Designing a minibinder against a bacterial CBS domain-containing protein

The binder covers a largely helical surface of this bacterial CBS domain-containing protein, where hydrophobic side chains lie among polar and charged ones and run into neighbouring loops. It is a helical minibinder of 94 residues. All structures and binding outcomes here are computed predictions, and none is measured.

Target sequence: MANVQSILDQKGSAVFSISPEDALSHALLQLTEHKIGALLVLNEQGDIKGILSERDIIRHFSKKLEHLNTAQIKVREVMTTGVTYVKPHQSLEDCLQLMTAGRFRHLPVVDGEKVVGMISIGDVVKSALEERDFQIGELEHYITNAY

Starting binder: MSEEEERYKRFFEKSRKKLKEYQEKADKGEEIDEDDFAFLKALFFSLMGNGDYDVDLEEQIGFLELFLSFMPKDDEYYPDLKKNLEKLKKKAAQ

Co-folded model of the target and the binder:
């Protein structure tokens, strides 16, 4: 059965991070260069301070008045604190439950005290659909060969 | 200027051109074949920020219209962003 680790095995375990003191413009460059929806926000000690996501930025800009300057806005002003994370062995259902209940679109993956990856709701849905297609294919094969 | 800042500036300039191309396609009713929505969102927010890259009012209106065309109408932030669009249009009419 697919789980968080199986997602990381397929997509990779690279984690892109940024400082809470970095300019929002730098964060936007990282999101675009890596084609990702979220950055893990770490201090100099490597402590998780938050997540900066597309949704955080949309929310900030929804309050936007003219003359917003992303070079002068710090990541800590926009990020979400109180980070919810998952472990590598957790199921796709566990992830969907957490994401739905908290309205999270991204979850860091932590093993022990170490961040080992980041998964999105798109990653979870893709993996769930692929597992369903595999199970259907196995049933079709079994039925065909039984006759 | 740092190497990172120069890379960002070049990316911004290319991306401004790309957004104008998408705007022209949208105005003609053509499908936009880019599936890189996270990229477009981050680019949009970079351009709408008035940092070192001035975007005039007409451009801001066009880019916000393009962004809203990609956003689901039932998105919780759609009404506020639509209100922001109407504010910009009102200012442009002055």
């Amino acid at each position: 059965m697919a789980n968080v680790q199986s997602i990381l095995d397929q997509k990779g375990s690279a984690v892109f991070s940024i400082s809470p003191e970095d300019a929002l413009s730098h964060a936007l460059l990282q999101l675009t260069e890596h084609k990702i929806g979220a950055l893990l926000v770490l201090n100099e000690q490597g402590d998780i301070k938050g997540i900066l996501s597309e949704r955080d930025i949309i929310r900030h800009f929804s309050k936007k008045l003219e003359h917003l300057n992303t070079a002068q806005i710090k990541v800590r002003e926009v990020m979400t604190t109180g980070v919810t994370y998952v472990k590598p062995h957790q199921s796709l259902e566990d992830c969907l439950q957490l994401m739905t209940a908290g309205r999270f679109r991204h979850l860091p993956v932590v093993d022990g005290e170490k961040v080992v990856g980041m998964i999105s709701i798109g990653d979870v849905v893709k993996s769930a659909l692929e597992e369903r297609d595999f199970q259907i294919g196995e049933l079709e094969h079994y039925i065909t060969n039984a006759y | 200027m740092s190497e990172e800042e120069e890379r960002y500036k070049r990316f911004f300039e290319k991306s401004r051109k790309k957004l104008k191309e998408y705007q022209e396609k949208a105005d003609k009713g053509e499908e936009i074949d880019e599936d890189d929505f996270a990229f477009l969102k981050a680019l949009f927010f970079s351009l709408m920020g008035n940092g070192d890259y001035d975007v005039d009012l007409e451009e801001q209106i066009g880019f916000l219209e393009l962004f809203l065309s990609f956003m689901p109408k039932d998105d919780e932030y759609y009404p506020d962003l639509k209100k922001n669009l109407e504010k910009l249009k009102k200012k442009a009419a002055q």

Every edit is in the binder. Each variant is built on and compared with the template, meaning the best design up to that point.

1. Q: Relative to the starting template, would K41A, in helix 2, be expected to raise or lower binding? A: Raise it, most likely. Binder K41 forms a salt bridge with target E54 but also sits near the like charge of target R105. Alanine rests against E54, as binder A38 now does, and binder E34 pairs with R105. Removing a long, partly repelled side chain seems to be worth more than its salt bridge. K41A joins the template.

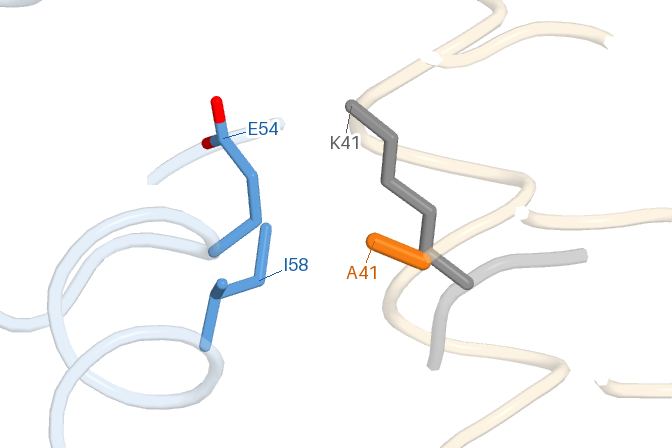
K41A beside target E54 and I58, with the old side chain gray, the new one orange and target residues blue. The close-ups each come from a single predicted structure, whose polar contacts are dashed; the description keeps to bonds found in a majority of the models.

2. Q: Does Y8F, in helix 1, improve predicted binding over the template? A: No, it is on a par. Without its hydroxyl, the ring loses a hydrogen bond to target H26 and lies against target L29. A polar contact appears to be traded evenly for a hydrophobic one, and the template keeps Y8.

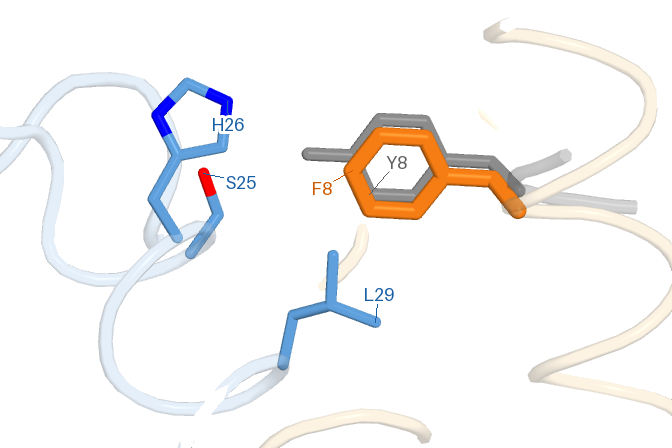
Y8F with target S25, H26 and L29.

3. Q: Do Y8Q and A42T together compromise predicted binding? A: No, it stays about level. Binder Q8 gives up the bond to target H26 and finds no lasting partner. In helix 2, where alanine only grazes the target, T42 reaches target L31 and hydrogen-bonds to target T32. The effects may cancel, or both may be small. Neither edit is kept.

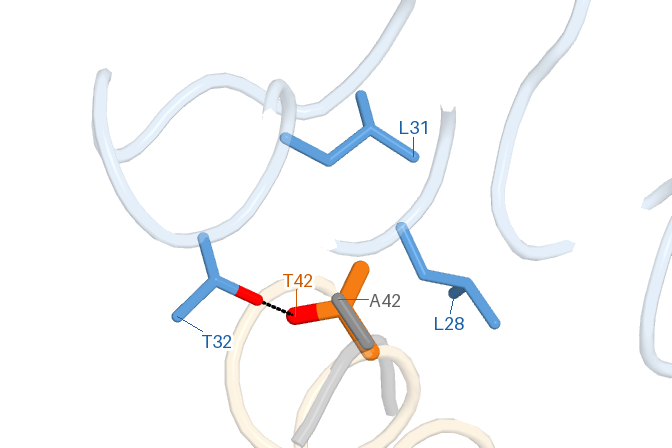
A42T with target L28, L31 and T32.

4. Q: Would F44L with F45R, both in helix 2, be expected to raise or lower binding? A: Lower it sharply, most likely. Binder F45 nestles among target L28, I57, I58, F61 and L65. Arginine retains part of this patch and hydrogen-bonds to target H60, but loses I58 and L65. Binder L44 also drops the contact F44 makes with L65. A charge among hydrophobic residues is probably costly, though either edit could contribute. The template stands.

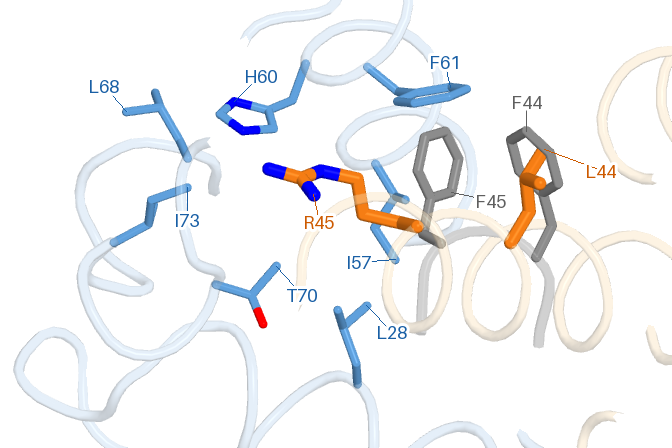
F45R and F44L with target L28, I57, H60, F61, L68, T70 and I73.

5. Q: Is the N84Q version, edited in helix 4, predicted to bind better than the template? A: No, about equally. Binder N84 hydrogen-bonds to the target backbone at S62 and L65. The longer glutamine bonds at K63 and L65 and still leans on L65. Either amide seems able to serve this loop, and N84 stays.

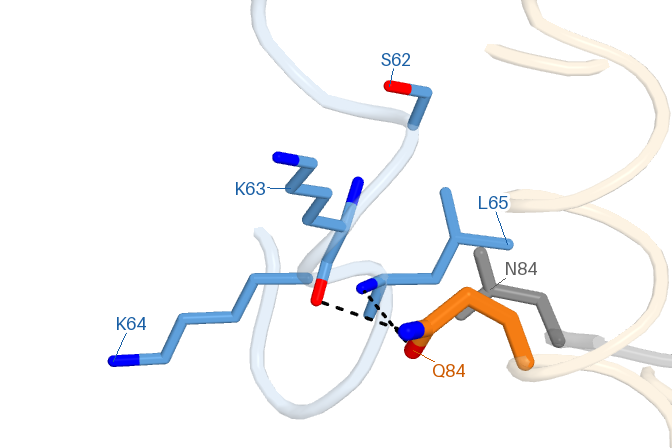
N84Q with target S62, K63, K64 and L65.

6. Q: Does S46F, in helix 2, weaken the modelled binding? A: No, it remains intact, with no clear gain. Serine scarcely reaches target L28 and T32, whereas phenylalanine covers both, along with target L29. The contacts do not explain why this added coverage brings no benefit. The edit is set aside.

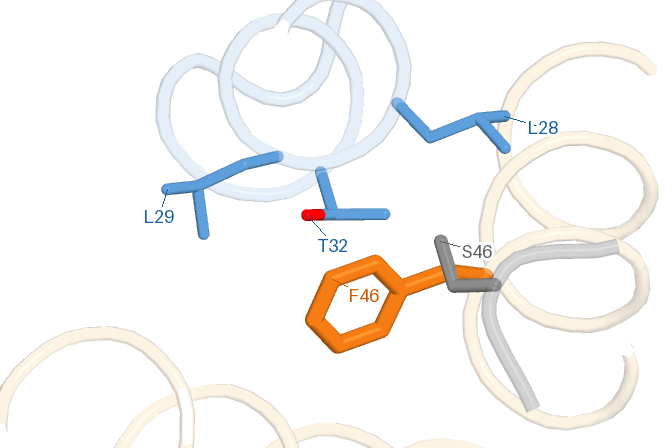
S46F with target L28, L29 and T32.

7. Q: Which way would R7E with F45E be expected to move binding? A: Far down. In helix 1, binder R7 lies on target L29 and forms a salt bridge with target E33, which glutamate cannot do. Binder E45 hydrogen-bonds to target H60 but, like arginine, loses target I58 and L65. This suggests the patch suits neither charge, although the lost salt bridge may share the blame. Both edits are dropped.

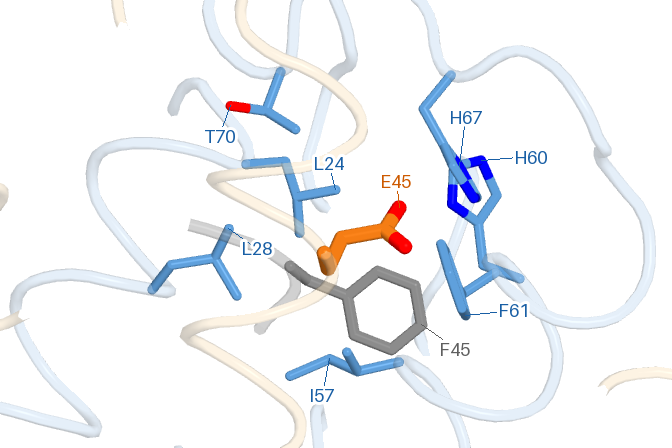
F45E with target L24, L28, I57, H60, F61, H67 and T70.

8. Q: Do S15N and F39D together improve on the template's predicted binding? A: Yes, they do. In helix 1, S15 has no stable partner, but N15 sits against target T32 and hydrogen-bonds to it. In helix 2, D39 only brushes target T32 and K35, which F39 covers. Binder K18 gains a bond to the T32 backbone, while binder R7 loses its salt bridge. Polar partners may suit this edge better than a large ring, but neither edit is tested alone. Both enter the template.

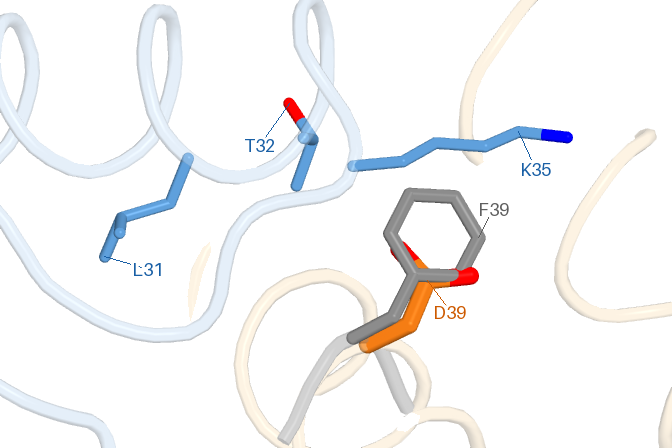
F39D with target L31, T32 and K35.

9. Q: Does F45W with L64M compromise predicted binding? A: Yes, severely. In this template, binder F45 contacts target L28, I57, I58, F61 and L68, and tryptophan keeps all but I58. In helix 3, M64 loses the hold that L64 has on target L65. Binder F44 also leaves L65, and binder N15 leaves target T32. The larger ring may unseat the binder, though methionine could play a part. The template is unchanged.

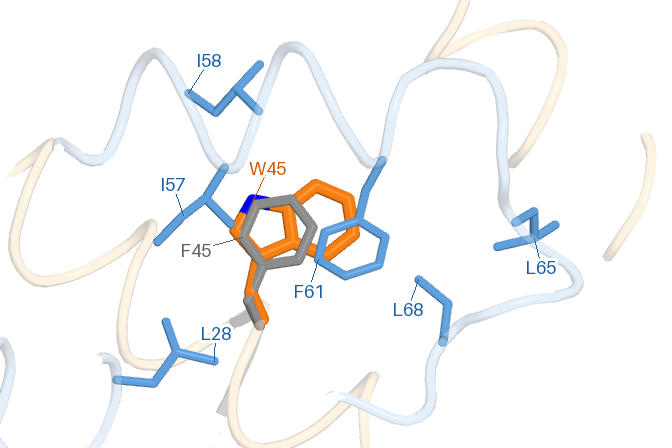
F45W with target L28, I57, I58, F61, L65 and L68.

10. Q: Would E34S with K87Y be expected to raise or lower binding? A: Neither; it would likely stay much the same. In helix 2, S34 forfeits the salt bridge to target R105. In helix 4, Y87 lies along target E66 and hydrogen-bonds to it, where lysine hardly makes contact. A loss at one edge may offset a gain at the other. Neither is carried forward.

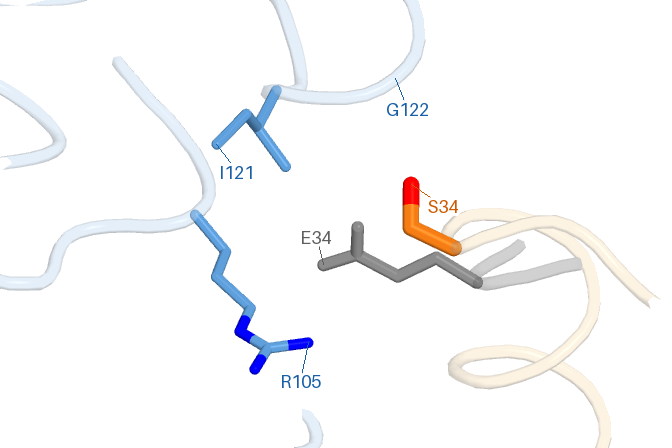
E34S with target R105, I121 and G122.

11. Q: Has predicted binding improved in the version with L43F and F45Y, both in helix 2? A: No, it has declined steeply. Binder F43 largely loses leucine's contact with target T32. Binder Y45 reaches target L24 and hydrogen-bonds to target H60, but lets go of target I58. Binder N15 and K18 also lose their bonds to T32. Even an added hydroxyl may shift the ring's seating, although the bulkier residue at 43 could equally disturb the fit. Both are discarded.

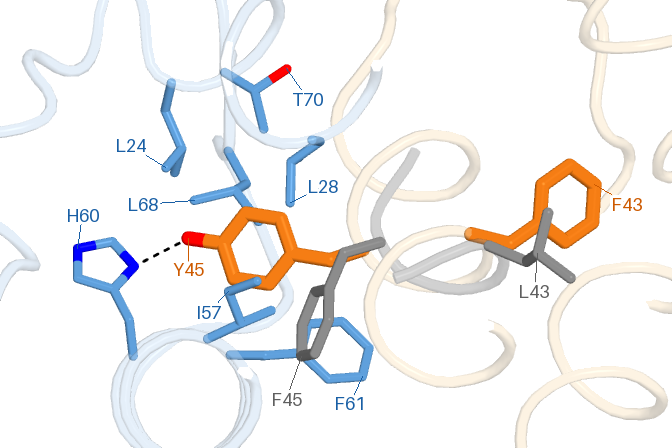
F45Y and L43F with target L24, L28, I57, H60, F61, L68 and T70.

12. Q: Do L81E and K87L, both in helix 4, harm the modelled binding? A: No, it holds about steady. Binder L81 rests on target S62, which glutamate only skims, and L87 loses lysine's faint touch on target E66. Binder D80 gains a salt bridge with target K63, perhaps compensating. These positions seem tolerant, and the template stays as it is.

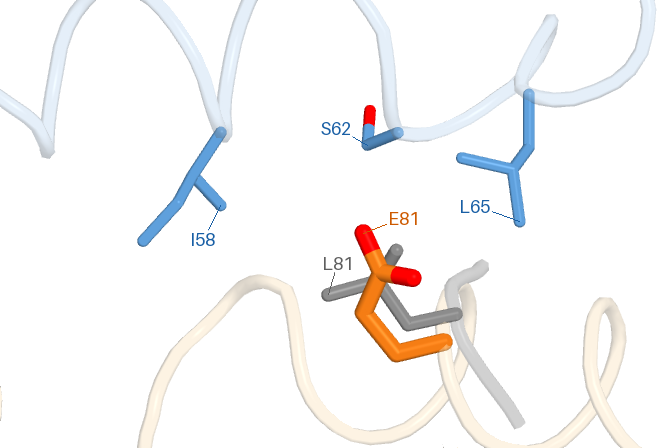
L81E with target I58, S62 and L65.

13. Q: Would A42N with L88F be expected to raise or lower binding? A: Raise it, most likely. Binder N42 settles against target L28 and L31, which alanine hardly reaches. In helix 4, L88 has no lasting contact, whereas F88 lies across target L65 and E66. Binder L81 and N84 also gain contacts with L65. Filling space at both sites plausibly helps, but the credit cannot be divided. Both edits join the template.

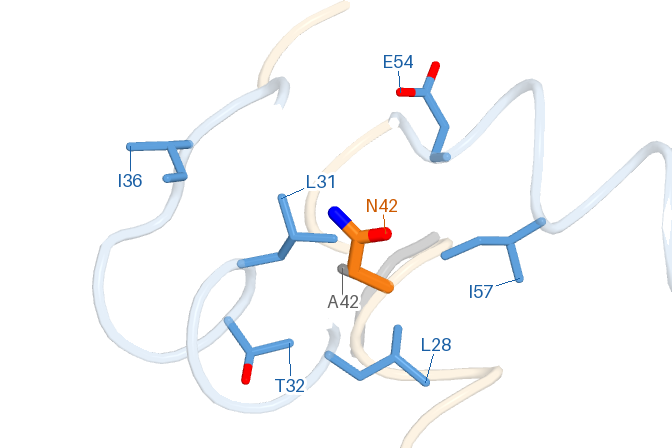
A42N with target L28, L31, T32, I36, E54 and I57.

14. Q: Does A38L with D52N give better predicted binding than the template? A: No, much worse. In helix 2, L38 keeps alanine's contact with target E54 and extends to target I36 and G37. Binder loop position 52 has no consistent partner in either form. Binder N15 and K18 lose their bonds to target T32, and binder D36 loses its salt bridge to target K35. Leucine may wedge this edge open, though an indirect effect of D52N remains possible. Neither is kept.

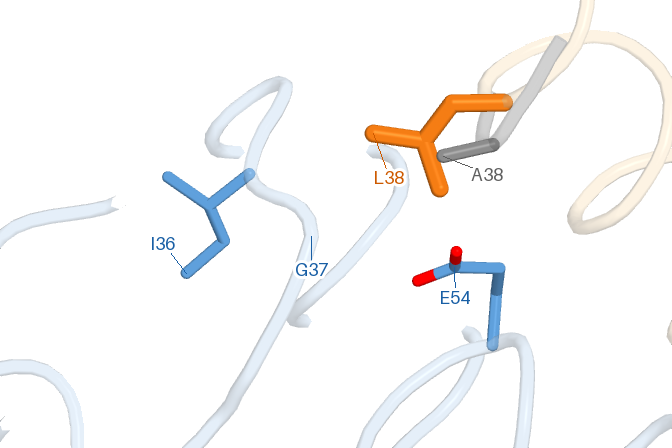
A38L with target I36, G37 and E54.

15. Q: Does F45K with F88L compromise predicted binding? A: Yes, badly; the model cannot place this variant on the target with any certainty. Lysine replaces the ring in the patch around target I57, I58 and F61, and leucine removes the ring covering target L65 and E66. Earlier templates dock with L88, so the charge at 45 is the likelier cause. The template keeps both phenylalanines.

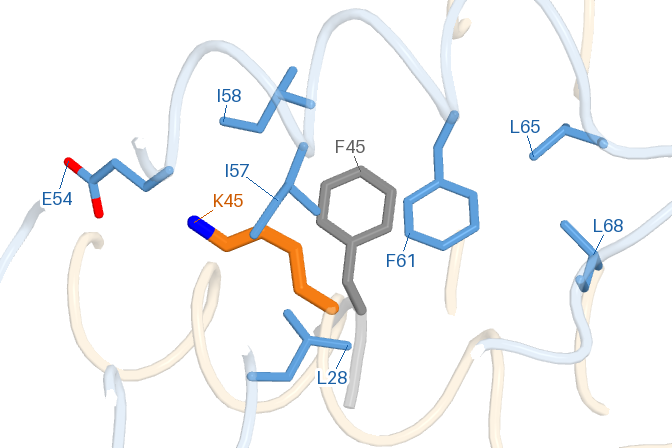
F45K with target L28, E54, I57, I58, F61, L65 and L68.

16. Q: Should F44V with D80T be expected to strengthen or weaken binding? A: Weaken it greatly, most likely. Binder V44 loses target L65, as leucine does at this position. In helix 4, T80 keeps aspartate's contact with target S62 but loses target K63, and binder N84 loses its bond to the L65 backbone. The grip on this loop appears to loosen, through either edit or both. They are left out.

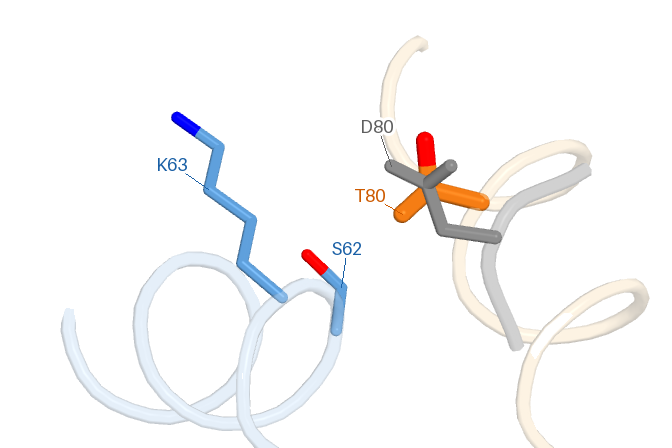
D80T with target S62 and K63.

17. Q: Is binding predicted to improve with Y22M and N84P? A: No, it falls far, and no reliable bound arrangement emerges. Binder Y22, in helix 1, only grazes target K35, whereas binder N84 hydrogen-bonds to the target backbone at S62 and L65. Unlike glutamine, proline cannot donate such bonds, and it tends to disrupt helices. That makes N84P the stronger suspect, though it is not tested alone. The template is retained.

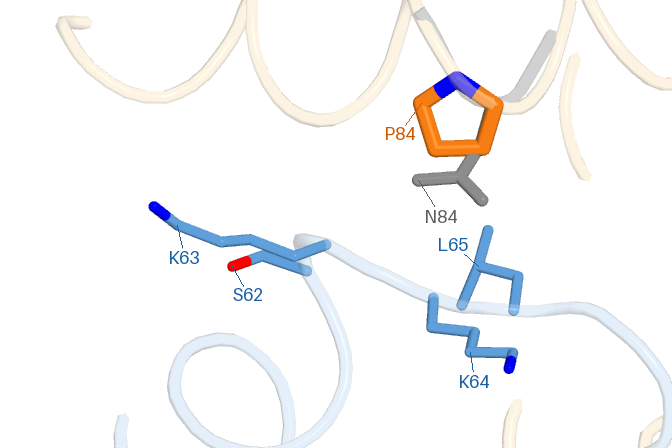
N84P laid onto the template's pose, with target S62, K63, K64 and L65.

The best design overall is variant 13, which carries S15N, F39D, K41A, A42N and L88F. It is predicted to bind far better than the starting binder, and its interface is modelled with confidence.

Final binder: MSEEEERYKRFFEKNRKKLKEYQEKADKGEEIDEDDFADLANLFFSLMGNGDYDVDLEEQIGFLELFLSFMPKDDEYYPDLKKNLEKFKKKAAQ

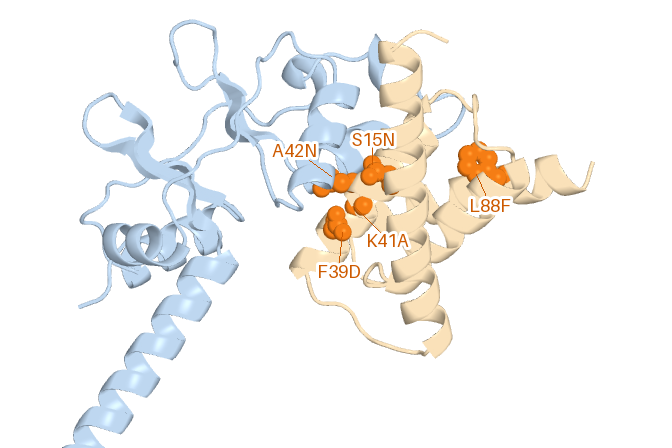
The whole final complex, with the target pale blue, the binder pale orange and side chains that differ from the start as orange spheres.

The predictions favor phenylalanine at binder position 45, seated among target L28, I57, I58, F61 and L68. Every variant replacing it, whether with a charge or another aromatic ring, fares far worse, although each carries a second edit. They also favor hydrophobic cover for target L65 from binder F44, L64 and F88, with an amide at binder 84 to bond to the loop's backbone. Binder F67 and Y77 lie on target I58 and binder D75 pairs with target R55, but these are untested.

Near target E54, the favored side chains are small, with alanine at binder 38 and 41. Around target L31, T32 and K35, the favored set is polar: binder N15, K18, D39 and N42, beside the hydrophobic L43. The substitutions tried at binder 8, 46 and 87 make little predicted difference. The changes to avoid, judging from paired edits, are replacing F45, shrinking F44, adding bulk at 38 and putting proline at 84.